The target is the HTH-type transcriptional regulator SarZ from Bacillota.

Target sequence: MTTNLETMLNYFTQIRRYYANELNKRLKDINLSPNEISILILLSNNHFITTSSQLVVLLGVSKGLISRSIDALVKKELIECKRDSEDKRVVHLYLTDKADEVSKVLQLEIEKINTEILDDIPEERIKIMEETMIDIANAFKSKNDESEFK

Starting minibinder sequence: FDFRKLSYGDTKMSQTMYFIVFKAHEYAERGKITDEKSVNEVADLIVRDAKANGFVFSPEEERAVRRMAKERLRKYLQ

Structure prediction before any mutation:
């Protein structure tokens, strides 16, 4: 079955939120909010993501919350901002060298979470879980479409 | 099958879909999405942009990417 783009994006959004919340809970000493964690991981894993507008689209949270999270990450010296050479209104975000150490800690904890979730689960059941999450995302999209006209 | 690929934001599939979303938004902000003809033209541009950014697609994957790009671009016609 071919799943449409919007359904898959909702699926990835739910997975991302789960991991960000779990990492925040498990790594108390790291002092990063779930949104700050999400931003770091998205930038680390997706080299073409460099702007706050892109993060707003993917994380589905307000521009204000993204701006505050970016400010916090800049103050922590985990990201730096560089203005686009051609469009001064565009600011690009890049991970710093300091962020490499934080990223290693996040990745190790992600691997623990993956192992805990998927340990002893047969591949067939993992596939069923994936299909179920897609179905759940479709259910939420249907609800949103209904409320759009109120 | 490596079920660890279901991890946070790290698969070829998720990266491709994110790229489509961003490029569709960029083209729409530039006023490039005005009718179905432009949707088809911009979808082709998004596929080319993805290849220029290091994505490698089989013919089947490329057709799926183009289809998903059109799906997203059509949202800007409404």
């Amino acid at each position: 079955m071919t799943t449409n783009l919007e359904t898959m994006l909702n699926y990835f959004t739910q997975i991302r939120r789960y991991y960000a919340n779990e990492l925040n809970k498990r790594l108390k000493d790291i002092n990063l909010s779930p949104n700050e964690i999400s931003i770091l991981i998205l930038l680390s894993n997706n080299h073409f993501i460099t702007t706050s507008s892109q993060l707003v689209v993917l994380l589905g949270v307000s521009k204000g919350l993204i701006s505050r999270s970016i400010d916090a990450l800049v103050k922590k010296e985990l990201i730096e901002c560089k203005r686009d050479s051609e469009d001064k209104r565009v600011v690009h975000l890049y991970l710093t060298d300091k962020a490499d150490e934080v990223s290693k800690v996040l990745q190790l904890e992600i691997e623990k979470i993956n192992t805990e979730i998927l340990d002893d689960i047969p591949e067939e059941r993992i596939k069923i879980m994936e299909e179920t999450m897609i179905d759940i995302a479709n259910a939420f999209k249907s609800k949103n479409d209904e409320s759009e006209f109120k | 099958f490596d079920f660890r690929k279901l991890s946070y934001g790290d698969t070829k599939m998720s990266q491709t879909m994110y790229f489509i979303v961003f490029k569709a938004h960029e083209y729409a902000e530039r006023g490039k999405i005005t009718d179905e003809k432009s949707v088809n033209e911009v979808a082709d541009l998004i596929v080319r942009d993805a290849k220029a950014n290091g994505f490698v697609f089989s013919p089947e994957e490329e057709r799926a990417v183009r289809r998903m790009a059109k799906e997203r671009l059509r949202k800007y016609l409404q």

Every structure and outcome described here is a model's prediction, not an experimental measurement.

The first round makes the change p.Lys75Leu in binder helix 4, where the lysine rests against target Glu6. Predicted affinity holds steady. Leucine only grazes Glu6, suggesting that this contact contributes little, and the starting design remains the current lead.

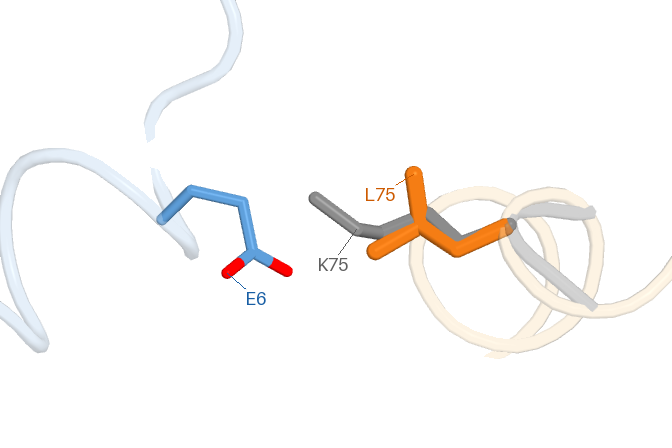
The p.Lys75Leu change beside target Glu6, with the old binder overlaid on the new pose, the old side chain gray, the new one orange and target residues blue. The close-ups each come from a single predicted structure, whose polar contacts are dashed; a bond that most other predictions lack is treated as absent in the text.

In helix 2, p.Tyr18His replaces a tyrosine that contacts target Leu9, Asn46, Phe48 and Leu58 and hydrogen-bonds to Arg16. The variant is expected to keep the current lead's affinity. Histidine retains only Leu58, but new hydrogen bonds from binder Tyr8 to target Arg16 and Asn45 may compensate.

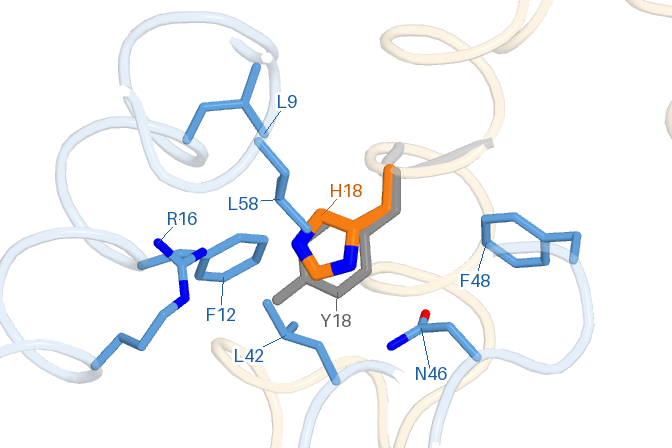
Overlay of p.Tyr18His among target Leu9, Arg16, Phe48 and Leu58.

The change p.Tyr18Glu puts an acid in place of that same tyrosine. In the model, the variant performs worse than the current lead. Its pose is too uncertain to assign contacts, though a charged side chain plausibly suits this largely hydrophobic patch less than either ring does.

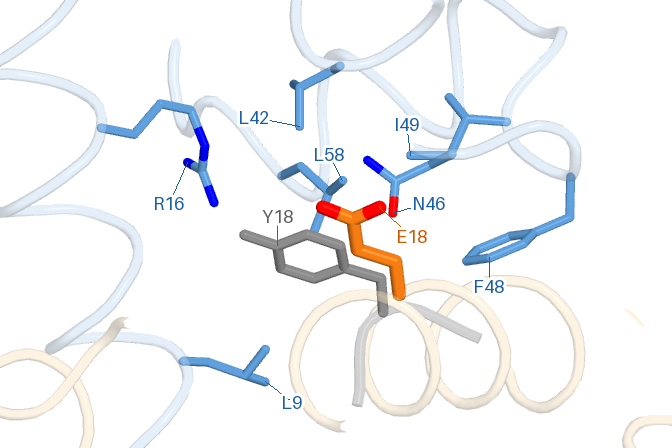
The p.Tyr18Glu variant laid onto the earlier pose, near target Leu9, Arg16, Phe48 and Leu58.

In helix 4, p.Glu71Ala removes a glutamate that touches target Asn4 and Leu5 and hydrogen-bonds to the Leu5 backbone. With alanine in place, the binder is predicted to match the current lead. The pose shifts and alanine finds no lasting partner, so those contacts appear dispensable in this design.

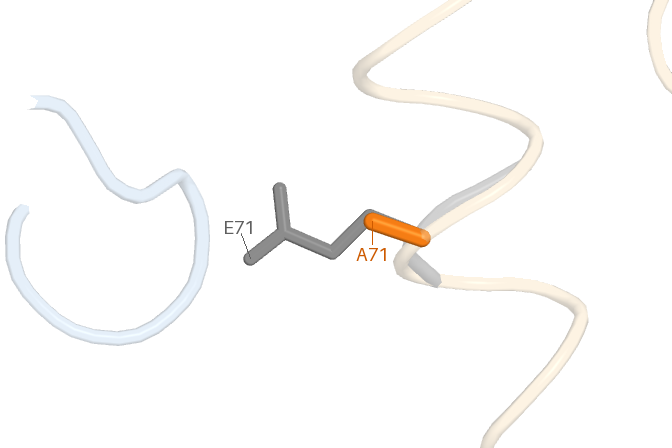
Overlay of p.Glu71Ala, with no target residue near enough to draw.

In helix 1, p.Phe3Tyr adds a hydroxyl to a ring lying against target Ile126. Computed engagement of the target is essentially unchanged. Tyrosine meets target Leu118 instead, probably an even trade of hydrophobic contacts.

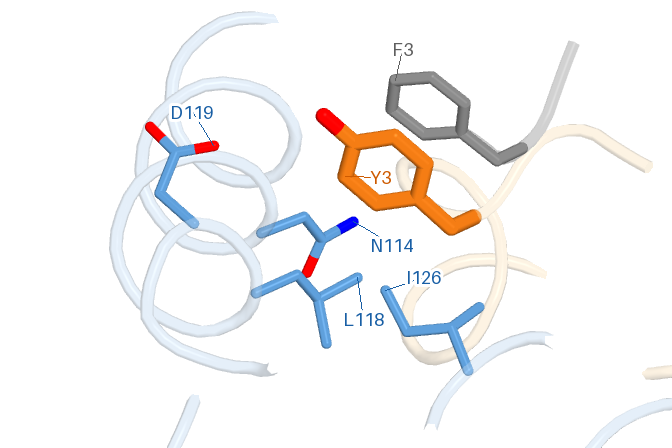
The p.Phe3Tyr change near target Leu118 and Ile126.

Also in helix 1, p.Tyr8Leu replaces a ring that touches target Arg16, Tyr19 and Ile41. The variant is no different from the current lead in predicted binding. Leucine keeps those partners, adds target Ile110 and forms a backbone hydrogen bond to Asn45, so hydrophobic bulk seems sufficient in this pose.

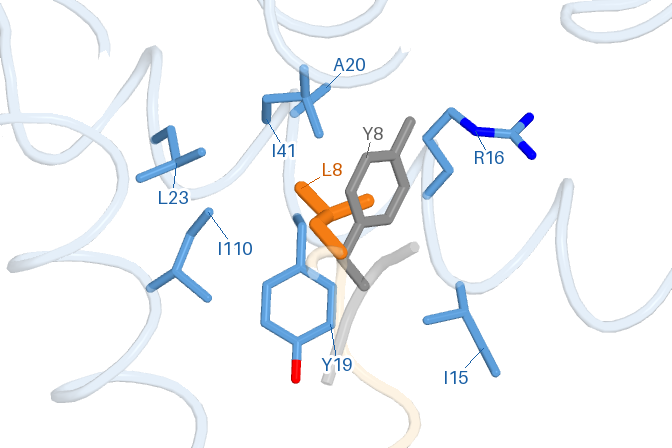
The p.Tyr8Leu change among target Arg16, Tyr19, Ile41 and Ile110.

The change p.Arg4Ala shortens a helix 1 arginine that only brushes target Leu118. Predicted affinity improves greatly, and this variant becomes the current lead. The pose shifts, with alanine settling against target Tyr19. Binder Asp2, Phe3 and Leu6 gain contacts with target Asn114, Ile15 and Phe12, respectively, although some contacts elsewhere lapse. Removing a long, charged side chain probably lets helix 1 seat more closely.

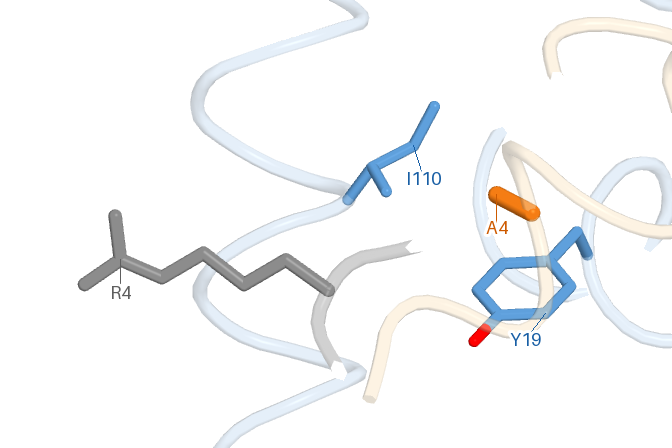
Overlay of p.Arg4Ala beside target Tyr19 and Ile110.

Next, p.Glu71Asn alters the helix 4 glutamate, which now lies against target Thr3. The variant is expected to lose affinity. Asparagine scarcely reaches Thr3, but that alone explains little. Since alanine was tolerated earlier, the cost may reflect the new pose or asparagine's weaker tendency to form helices.

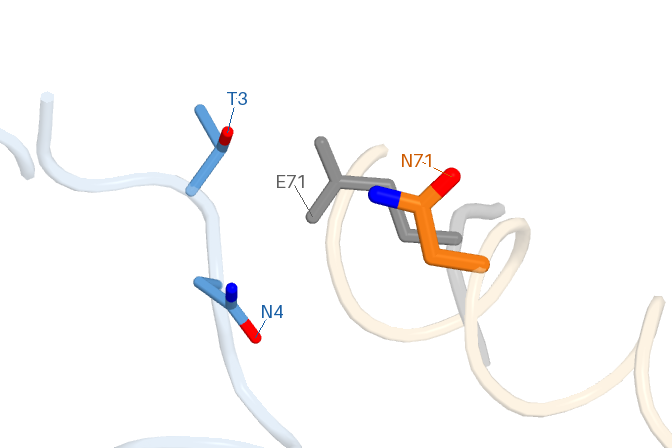
The p.Glu71Asn change near target Thr3 and Asn4.

The following round tests p.Tyr8Leu in the current lead. Here the tyrosine contacts target Arg16, Ser38, Ile41 and Leu42, hydrogen-bonding to Ser38 and the Arg16 backbone, while its own backbone bonds to Asn45 and Asn46. In the model, the variant performs far worse than the current lead. Leucine keeps only the Arg16 and Ile41 packing and the Asn45 bond. The shifted pose apparently depends on a ring and hydroxyl that the starting pose could spare.

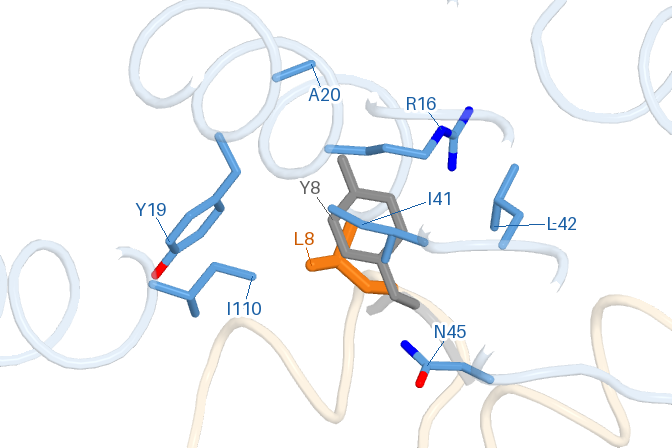
The p.Tyr8Leu change among target Arg16, Ile41, Leu42 and Asn45.

In helix 4, p.Arg72Thr replaces an arginine that forms a salt bridge with target Glu6. With threonine in place, the binder is predicted to fall far short of the current lead. Threonine merely skims target Leu5, and binder Lys75 also loses Glu6. The likely cause is the loss of a long, positive side chain able to reach that acid.

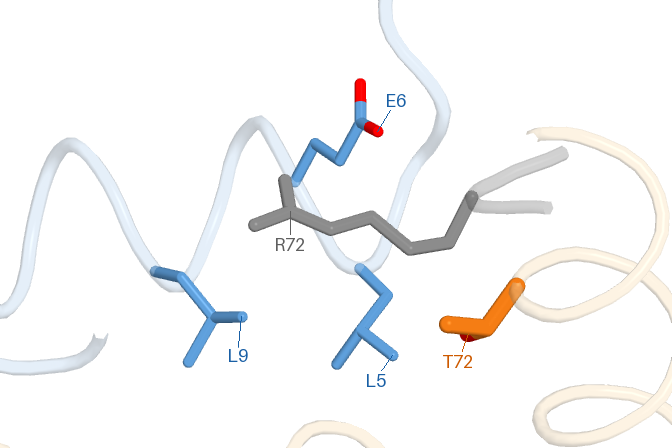
The p.Arg72Thr change beside target Leu5, Glu6 and Leu9.

In the loop after helix 1, p.Asp10Gly removes a side chain resting on target Asn45. The computed outcome is improved engagement, and the change joins p.Arg4Ala in the current lead. Glycine hardly meets Asn45 and some packing elsewhere is lost, so the contacts do not explain the gain. Greater backbone freedom may ease the turn between helices.

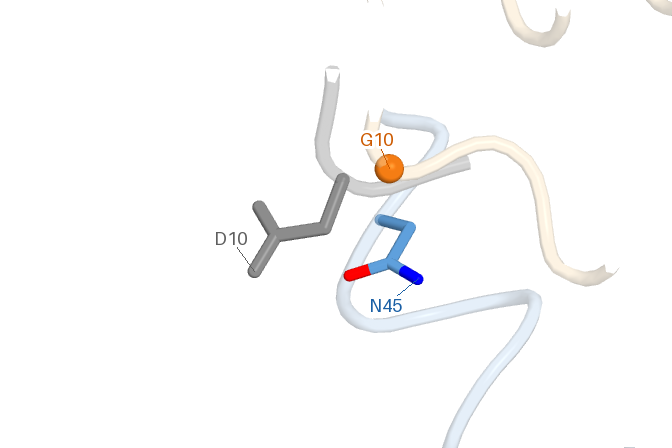
The p.Asp10Gly change beside target Asn45.

In helix 2, p.Met13Ala trims a methionine in marginal contact with target Met8. Predicted binding is about that of the current lead. Alanine has no consistent partner, suggesting that the methionine adds little.

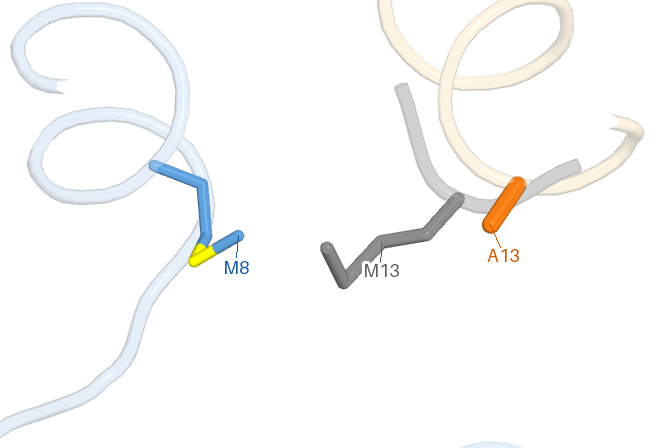
The p.Met13Ala change near target Met8.

The change p.Tyr8Leu is now tried alongside binder Gly10, with the tyrosine still hydrogen-bonded to target Ser38 and the Arg16 backbone. Predicted affinity declines sharply. Leucine again gives up these bonds and the contacts with target Leu42 and Asn46, supporting the inference that tyrosine anchors this pose.

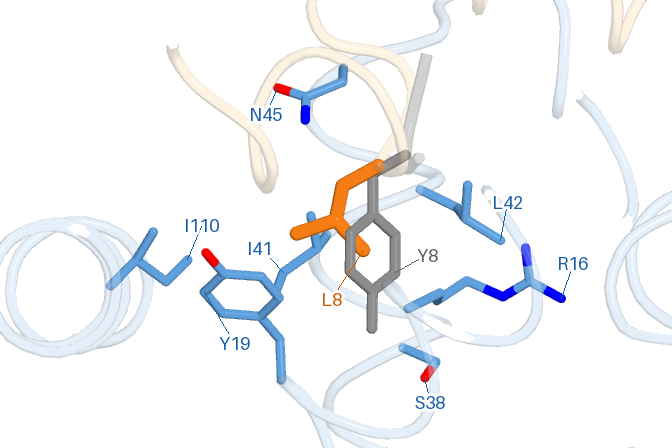
The p.Tyr8Leu change among target Arg16, Ser38, Ile41 and Leu42.

In helix 1, p.Ser7Trp enlarges a serine that sits against target Phe12 and Ile15 and bonds through its backbone to Arg16. The variant is expected to suffer a large loss of affinity. Tryptophan keeps those contacts and adds target Tyr19, but binder Phe3 loses Tyr19 and binder Ser14 loses target Phe12. The bulky ring probably displaces its neighbours.

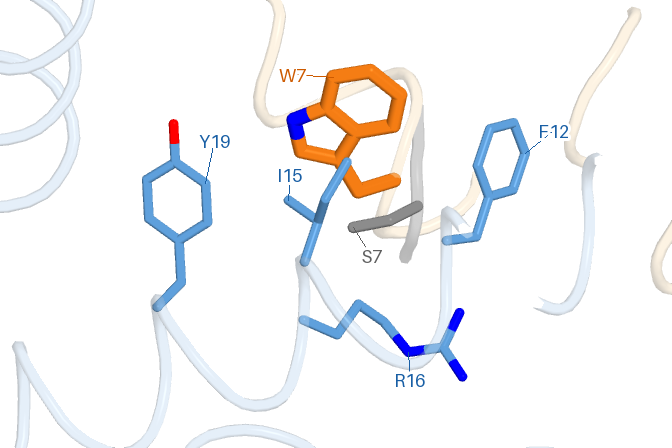
The p.Ser7Trp change among target Phe12, Ile15, Arg16 and Tyr19.

In the binder's N-terminal loop, p.Asp2Val replaces an aspartate hydrogen-bonded to target Asn114. The modelled variant performs worse than the current lead. Valine makes no stable contact, and binder Phe3 and Ala4 part from target Tyr19 and Ile110, respectively. New packing by binder Phe1 and Phe3 apparently cannot replace the polar link.

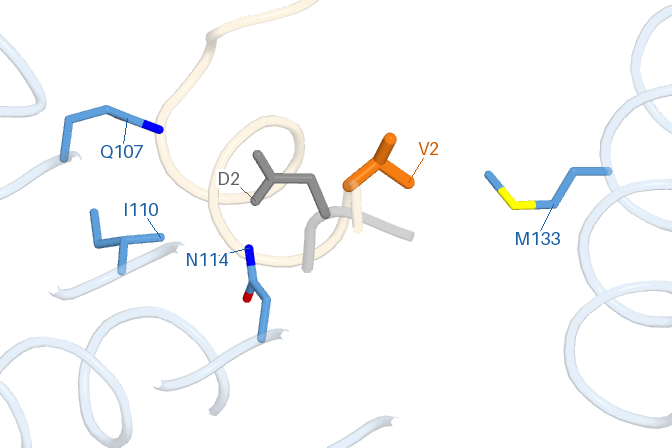
The p.Asp2Val change near target Ile110 and Asn114.

In helix 4, p.Glu61Gly removes a glutamate with no persistent target contact. With glycine in place, the binder matches the current lead in predicted affinity. Glycine is equally unengaged, which likely accounts for the tolerance.

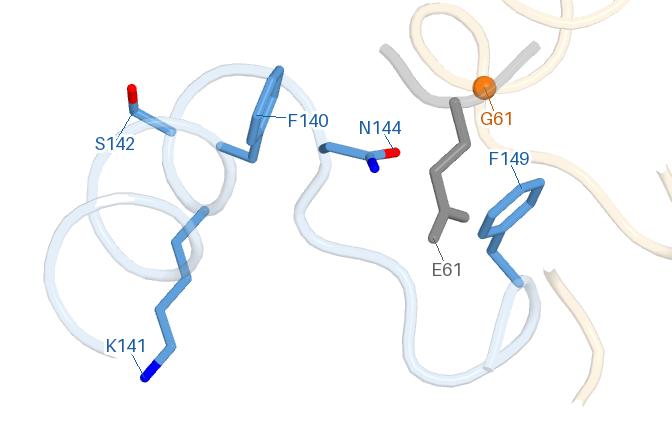
The p.Glu61Gly change near target Phe140 and Lys141.

In helix 2, p.Phe22Ile replaces a ring whose only steady partner in the current lead is target Gln54. Computed engagement improves, and the change is kept. Isoleucine contacts target Phe48, Ile49 and Leu58 as well as Gln54. Binder Glu26 gains a hydrogen bond to Gln54, and binder Ala64 meets target Phe140. The compact, branched side chain seems to fit this patch better in the shifted pose.

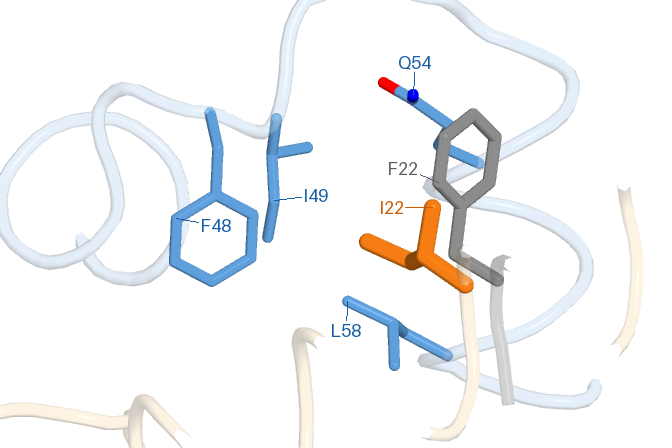
The p.Phe22Ile change among target Phe48, Ile49, Gln54 and Leu58.

The best design of the series combines p.Arg4Ala, p.Asp10Gly and p.Phe22Ile. It ranks far above the start in predicted binding, and its interface is modelled with confidence.

Final sequence: FDFAKLSYGGTKMSQTMYFIVIKAHEYAERGKITDEKSVNEVADLIVRDAKANGFVFSPEEERAVRRMAKERLRKYLQ

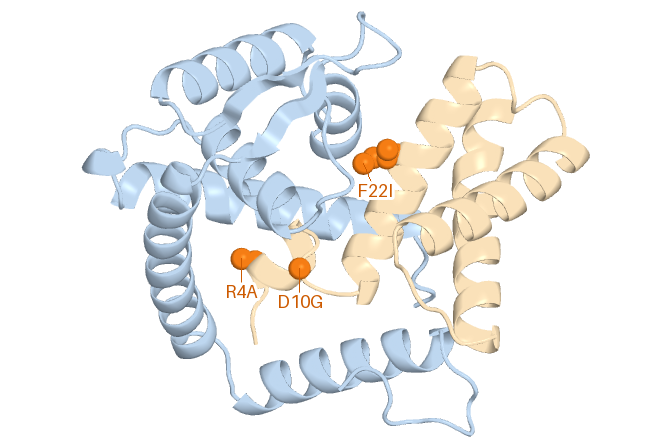
The final complex, with the target pale blue, the binder pale orange and the side chains that differ from the start as orange spheres.

Against SarZ, the predictions favor small residues at binder positions 4 and 7, facing target Tyr19 and Phe12, and a hydrogen-bonding residue at position 2 for target Asn114. In the resulting pose, binder Tyr8 appears central, bonding to target Ser38 and Arg16, as does binder Arg72, paired with target Glu6. The predictions also favor glycine at binder position 10, with a ring at 18 and a branched hydrophobic residue at 22 for the patch around target Phe48 and Leu58. Binder positions 3, 13, 61 and 75 tolerate the changes tried. The choices they disfavor are arginine at 4, tryptophan at 7, valine at 2, glutamate at 18 and, in the shifted pose, leucine at 8, asparagine at 71 and threonine at 72.